# Editing a minibinder against a Vibrio phage baseplate protein

A phenylalanine sits on a helix of the target, a phage baseplate protein from Vibrio. It shares the site with a methionine and isoleucines, bordered by arginines and a lysine-rich strand.

Target sequence: MIGVDPDTGRMLKGLSLALSQASRALATPLGTKEKDRNYGSQVPDTLGEPASPHGRMILINRIFRTFRNPNNGLQQLKAKKVTALIVGTGYHTSVKVEYKGSEYEVQV

Starting binder, 89 residues: MNEKEREDLILRMFQSLMRDVGKRKSLDDKRFLRRVRRRLERIADKLTPKFAKARKKVERVIKDINKFRSPKALFDKIEDAYQDFMANL

The predicted pose of the binder on its target:
């Protein structure tokens, strides 16, 4: 699978493409992609609110849901663990994913 | 109850439990700890073999319920099981 990184214009394939696709789906609010309203996540909705212990719990669930959403095309990745730290009014968040037997981190 | 309904229930049970533990200032109230243990037992009973890793982690928290030194330590262990549950949905 080959694709173009929309941020840099560089060709991506394999792992780099899969990780870029994950970052993009996590960052895209559901219902905002004109040709694919089921693409994206509810993660931006949570990140737009002041951080809280309750919000953190919801954020973790929404991150896992993003990887389960078949419209996001993330079937080569398995979400394993979310780290979500409350820092001030925001979150510092990453997700550990498995790709072909190895683990990598995607910044949220 | 179908599989999706059971999974939604387990999700809500985890989240409700974690919310209640996260509000605590201490674990000095042993009645609270007994209630937490019983809620974890109910979660473990509902976890099917699809969630064997999460169930094992929940059972470990049940076994160690009186060894946790703080609400945060307890919360973190419950969350670890919660994340395994979600990873296998």
């Amino acid at each position: 699978m080959i694709g173009v990184d929309p941020d840099t214009g560089r060709m991506l394939k394999g792992l780099s493409l899969a990780l870029s696709q994950a970052s993009r789906a996590l960052a895209t609010p559901l219902g905002t992609k004109e040709k694919d309203r089921n693409y994206g996540s509810q993660v931006p909705d949570t990140l737009g609110e002041p951080a809280s212990p309750h919000g953190r719990m919801i954020l973790i669930n929404r991150i896992f849901r993003t990887f389960r959403n078949p419209n996001n095309g993330l079937q080569q990745l398995k979400a394993k663990k979310v780290t979500a730290l409350i820092v001030g009014t925001g979150y510092h968040t990453s997700v550990k994913v498995e790709y072909k037997g190895s683990e990598y981190e995607v910044q949220v | 109850m179908n599989e999706k309904e059971r999974e939604d229930l387990i999700l809500r049970m985890f989240q409700s439990l974690m919310r209640d533990v996260g509000k605590r200032k201490s674990l000095d109230d042993k009645r609270f700890l007994r209630r937490v243990r019983r809620r974890l037992e109910r979660i473990a009973d509902k976890l099917t073999p699809k969630f064997a890793k999460a169930r094992k982690k929940v059972e470990r928290v049940i076994k160690d319920i009186n060894k946790f030194r703080s609400p945060k330590a307890l919360f973190d262990k419950i969350e670890d099981a919660y994340q395994d549950f979600m990873a296998n949905l």

Every structure and binding outcome here is computed, not measured. The binder faces the target's Phe64 with helix 4, while helix 1 reaches the target's Met57 and Asn61. Each mutant is compared with the reference, the best design so far.

## Phenylalanine in place of Tyr82, glutamine in place of Asn88

With these edits engineered in, the target is predicted to find the binder a looser partner. On helix 4, Tyr82 loses its hydroxyl and its hydrogen bond to the backbone of the target's Met57. Position 88 gives up a hydrogen bond to the target's Lys78. Either loss could matter.

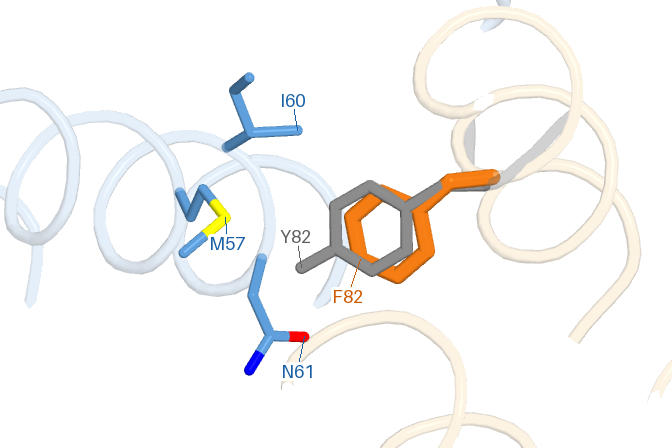
Phenylalanine in place of Tyr82 near the target's Met57, Ile60 and Asn61, with the old side chain gray, the new orange and target residues blue. In every panel, a dashed line is a polar contact in that particular model; a bond that most other predictions lack is treated as absent in the text.

## Isoleucine in place of Glu79, phenylalanine in place of Leu89

With these introduced, predicted affinity holds about steady. Position 79 trades a salt bridge with the target's Arg56 for packing against Arg56 and Ile60. The binder's Asp76 picks up the bridge, perhaps compensating. At the binder's tip, Phe89 still rests on the target's Arg68.

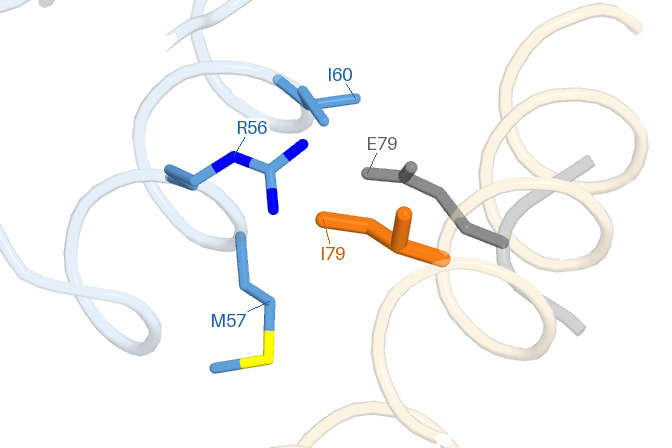
Isoleucine in place of Glu79 near the target's Arg56, Met57 and Ile60.

## Tyrosine in place of Leu11

This helix 1 edit strongly disfavors modelled binding. Both side chains lie against the target's Asn61, so the contacts explain little. The spot may suit leucine's particular size and shape.

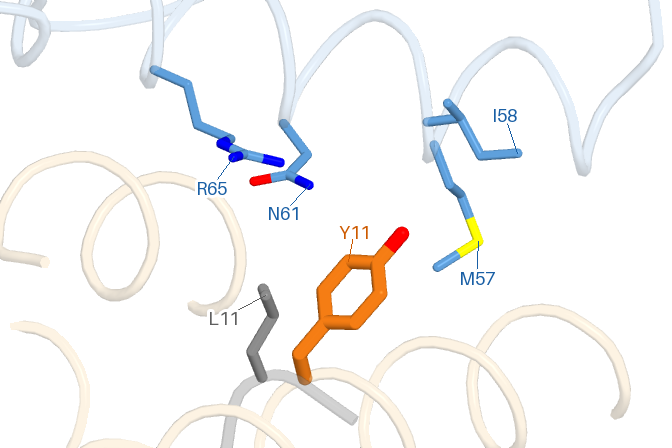
Tyrosine in place of Leu11 near the target's Met57, Ile58 and Asn61.

## Arginine in place of Glu79, methionine in place of Tyr82

If these edits are made, the binder is expected to bind far worse, and its placement becomes uncertain. Arginine would bring positive charge toward the target's Arg56, while methionine cannot supply tyrosine's hydroxyl to the target's Met57.

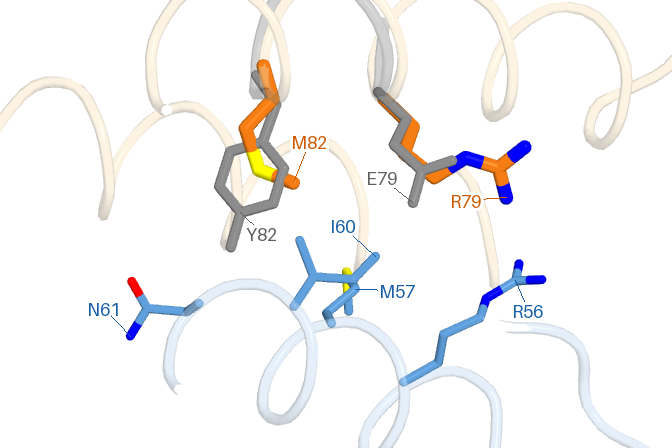
Arginine in place of Glu79 and methionine in place of Tyr82 near the target's Arg56, Met57 and Ile60.

## Arginine in place of Asn88

The target is predicted to find this mutant a looser partner. A neutral amide hydrogen-bonded to the target's Lys78 gives way to a positive charge beside it. The lost bond and repulsion may both contribute.

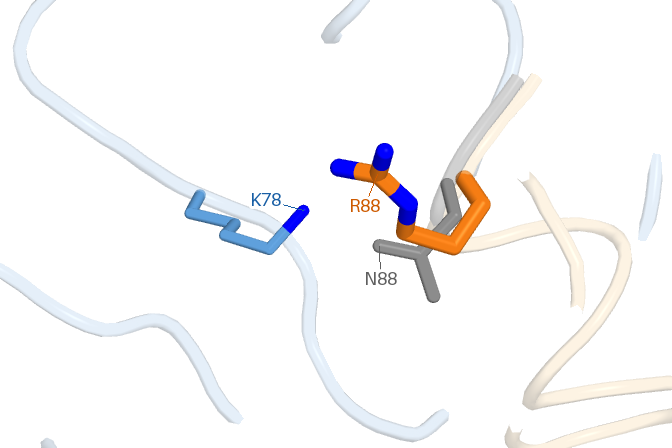
Arginine in place of Asn88 near the target's Lys78.

## Asparagine in place of Gln15

With this edit, predicted affinity rises, and the mutant becomes the reference. The shorter amide on helix 1 still lies against the target's Met57, while the binder's Tyr82 and Met86 lose some packing. The contacts do not explain the gain.

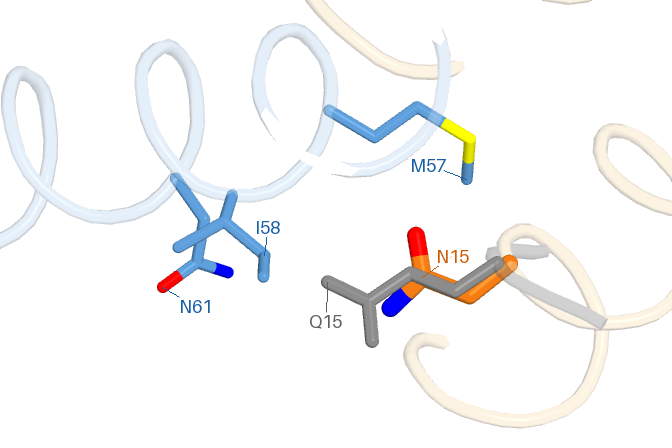
Asparagine in place of Gln15 near the target's Met57, Ile58 and Asn61.

## Phenylalanine in place of Leu11, arginine in place of Glu79

Together these strongly disfavor modelled binding, leaving no reliable pose. A ring replaces the leucine that grazes the target's Asn61, and the acid paired with the target's Arg56 again turns positive. Either could be responsible.

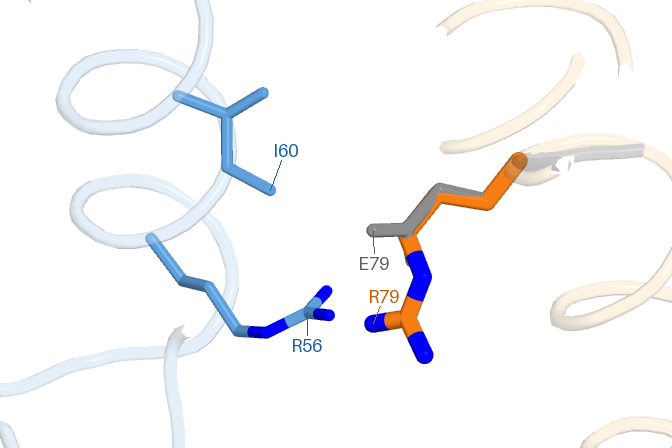
Arginine in place of Glu79, laid onto the reference pose near the target's Arg56 and Ile60.

## Leucine in place of Met86

If this edit is made, the binder is expected to bind about equally well. Leucine, similarly hydrophobic, keeps the packing against the target's Asn61 and Phe64. A new backbone hydrogen bond to the target's Arg68 brings no clear benefit, and Met86 stays.

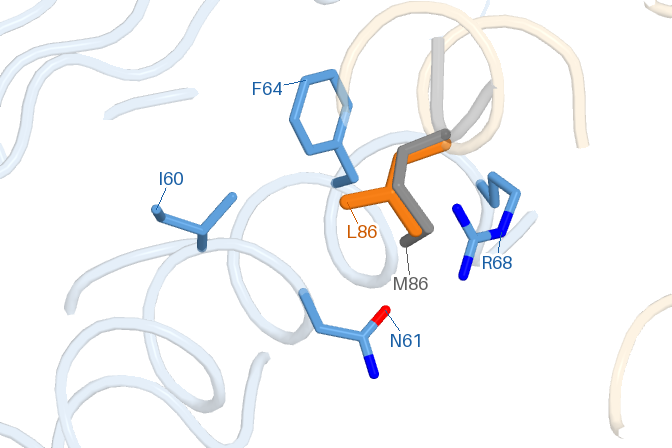
Leucine in place of Met86 near the target's Asn61, Phe64 and Arg68.

## Valine in place of Leu11, phenylalanine in place of Met86

The target is predicted to find this mutant a much looser partner. The shorter valine loses touch with the target's Asn61, while Phe86 keeps methionine's partners, Asn61 and Phe64. A gap at 11 or excess bulk at 86 could explain the drop.

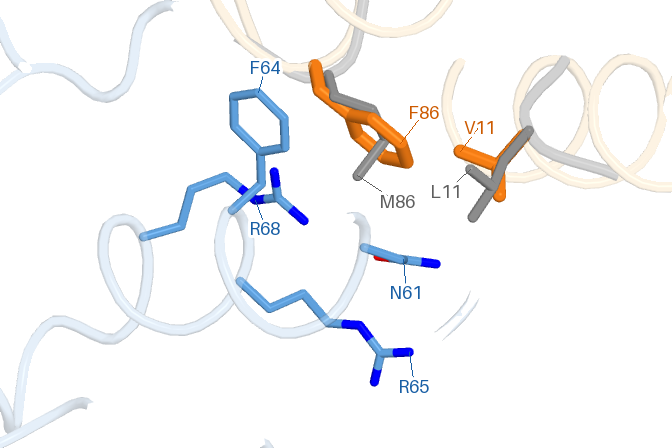
Valine in place of Leu11 and phenylalanine in place of Met86 near the target's Asn61, Phe64 and Arg68.

## Glutamate in place of Asp20

With this edit, computed affinity is essentially level. The charge is conserved, and neither acid on helix 1 makes lasting contact with the target.

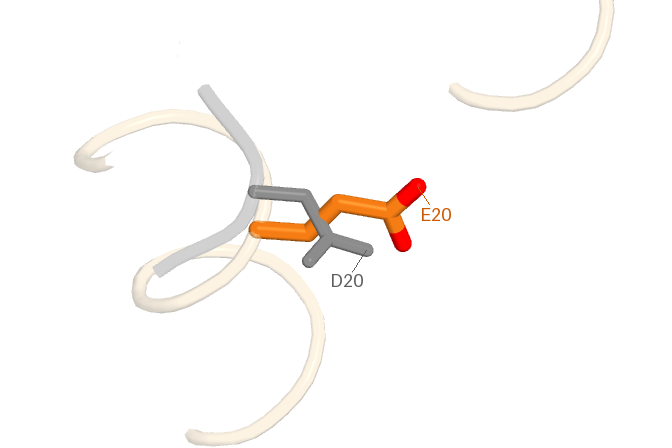
Glutamate in place of Asp20, with no target residue close enough to draw.

## Glutamate in place of Asn88, asparagine in place of Leu89

These edits at the binder's tip disfavor predicted binding. Despite its complementary charge, Glu88 forms no salt bridge with the target's Lys78, and the original hydrogen bond goes. Asn89 still meets the target's Arg68, but offers less nonpolar surface.

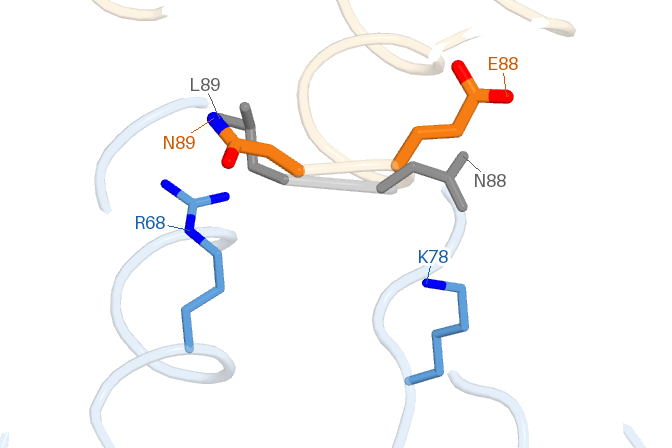
Glutamate in place of Asn88 and asparagine in place of Leu89 near the target's Lys78 and Arg68.

## Glutamine in place of Asn15, tyrosine in place of Phe75

If both edits are made, the binder is expected to bind better, and both are carried forward. Tyr75 on helix 4 brushes the target's Pro53, Arg56 and Met57, where phenylalanine only grazes Arg56. The binder's Tyr82 packs against and hydrogen-bonds to Met57. With Gln15 restored, Tyr75 is the only difference from the start, so it accounts for the net gain.

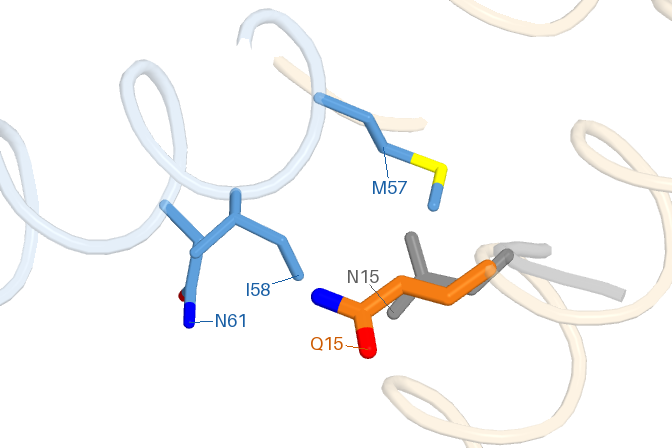
Glutamine in place of Asn15 near the target's Met57, Ile58 and Asn61.

## Lysine in place of Arg35

The target is predicted to find this mutant a virtually unchanged partner. This helix 2 position stays positive and engages the target in neither form.

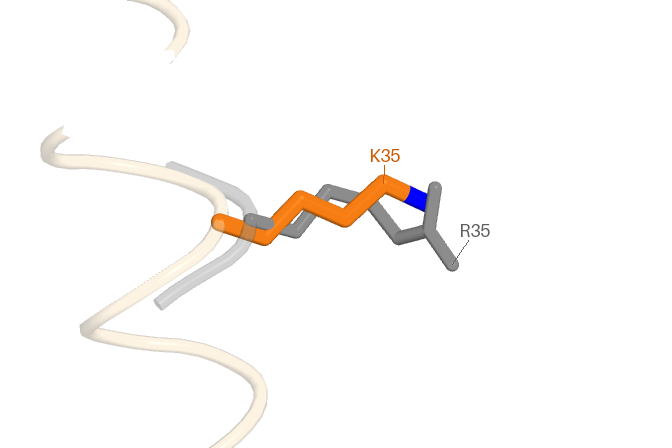
Lysine in place of Arg35, with no target residue close enough to draw.

## Asparagine in place of Gln83, leucine in place of Met86

With these introduced, predicted affinity rises, giving a new reference. Asn83 lets go of the target's Ile60 but keeps its packing on Phe64 and Lys81 and its hydrogen bond to the Val82 backbone. Leu86 retains methionine's contacts. The binder's Tyr75 gains a hydrogen bond to the backbone of the target's Pro53, though Asn88 loses its bond to the target's Lys78.

The shorter amide may seat helix 4 better. Leu86 alone is neutral in an earlier background, but Asn83 is untested alone, so the credit belongs to the pair.

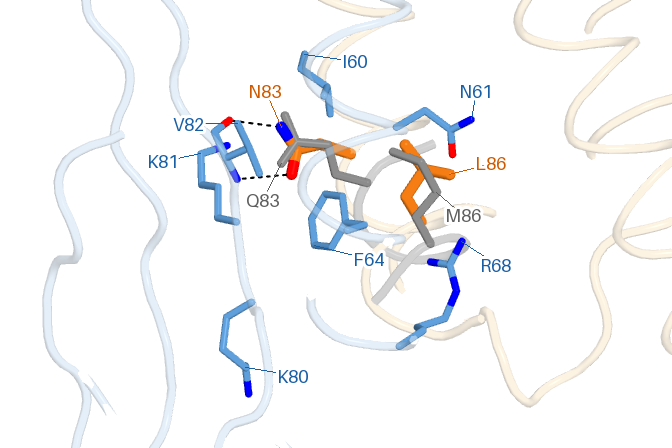
Asparagine in place of Gln83 and leucine in place of Met86 near the target's Ile60, Phe64, Lys81 and Val82.

## Histidine in place of Tyr82, glutamate in place of Ala87

These edits strongly disfavor modelled binding, and the pose shifts. His82 leaves the target's Met57 and Ile60 for Asn61. Glu87 loses alanine's contacts with the target's Phe64, Lys78 and Lys80. Helix 1 also releases Met57, and its new contacts with the target's Arg68 apparently cannot compensate.

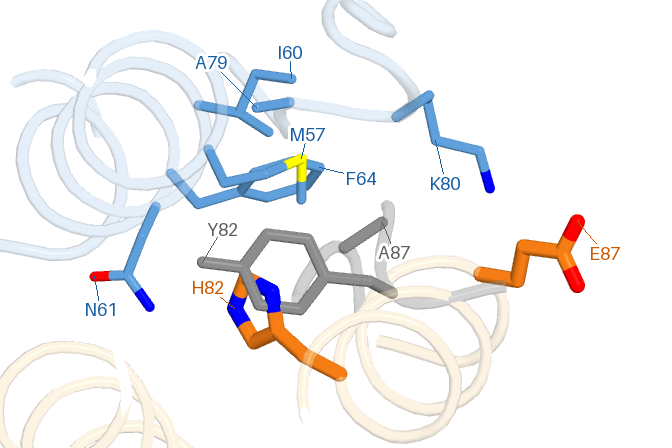
Histidine in place of Tyr82 and glutamate in place of Ala87 near the target's Met57, Asn61, Phe64 and Lys80.

## Asparagine in place of Leu11, tryptophan in place of Ala87

If these edits are made, the binder is expected to bind far worse, with no dependable placement. Position 11 turns polar near the target's Asn61, and tryptophan may be too large for alanine's niche against the target's Phe64 and Lys80.

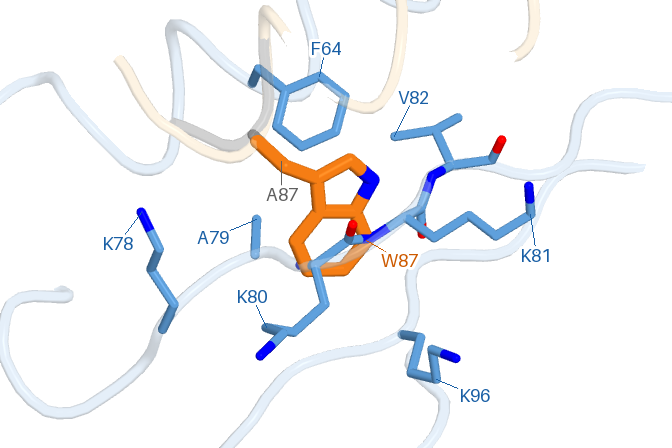
Tryptophan in place of Ala87, laid onto the reference pose near the target's Phe64, Lys78 and Lys80.

## The best design

The best design carries Tyr75, Asn83 and Leu86. It has a confidently modelled interface and is predicted to bind far better than the start.

Final binder: MNEKEREDLILRMFQSLMRDVGKRKSLDDKRFLRRVRRRLERIADKLTPKFAKARKKVERVIKDINKFRSPKALYDKIEDAYNDFLANL

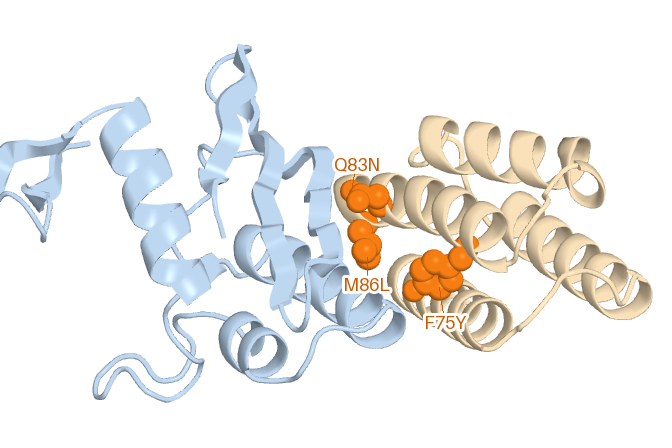
The final complex, with the target pale blue, the binder pale orange and side chains that differ from the start as orange spheres.

## What this target wants

The predictions favor a helix 4 that combines hydrophobic packing with hydrogen bonds to the target's backbone. Tyrosines at binder positions 75 and 82 reach the target's Pro53 and Met57, and a short amide at 83 reaches Val82. Leucine or methionine at 86 and alanine at 87 cover the target's Phe64. The binder's Asp76, Glu79 and Asp80 pair with the target's Arg56 and Lys81, and a hydrophobic residue at 89 rests on its Arg68. On helix 1, Met18 and an amide at 15 cover the target's Met57.

The predictions argue against tyrosine at binder position 11 and arginine at 88. Less certainly, since the evidence comes from paired edits, they also discourage other replacements for Leu11 or Asn88, arginine at 79, losing Tyr82 and enlarging Ala87.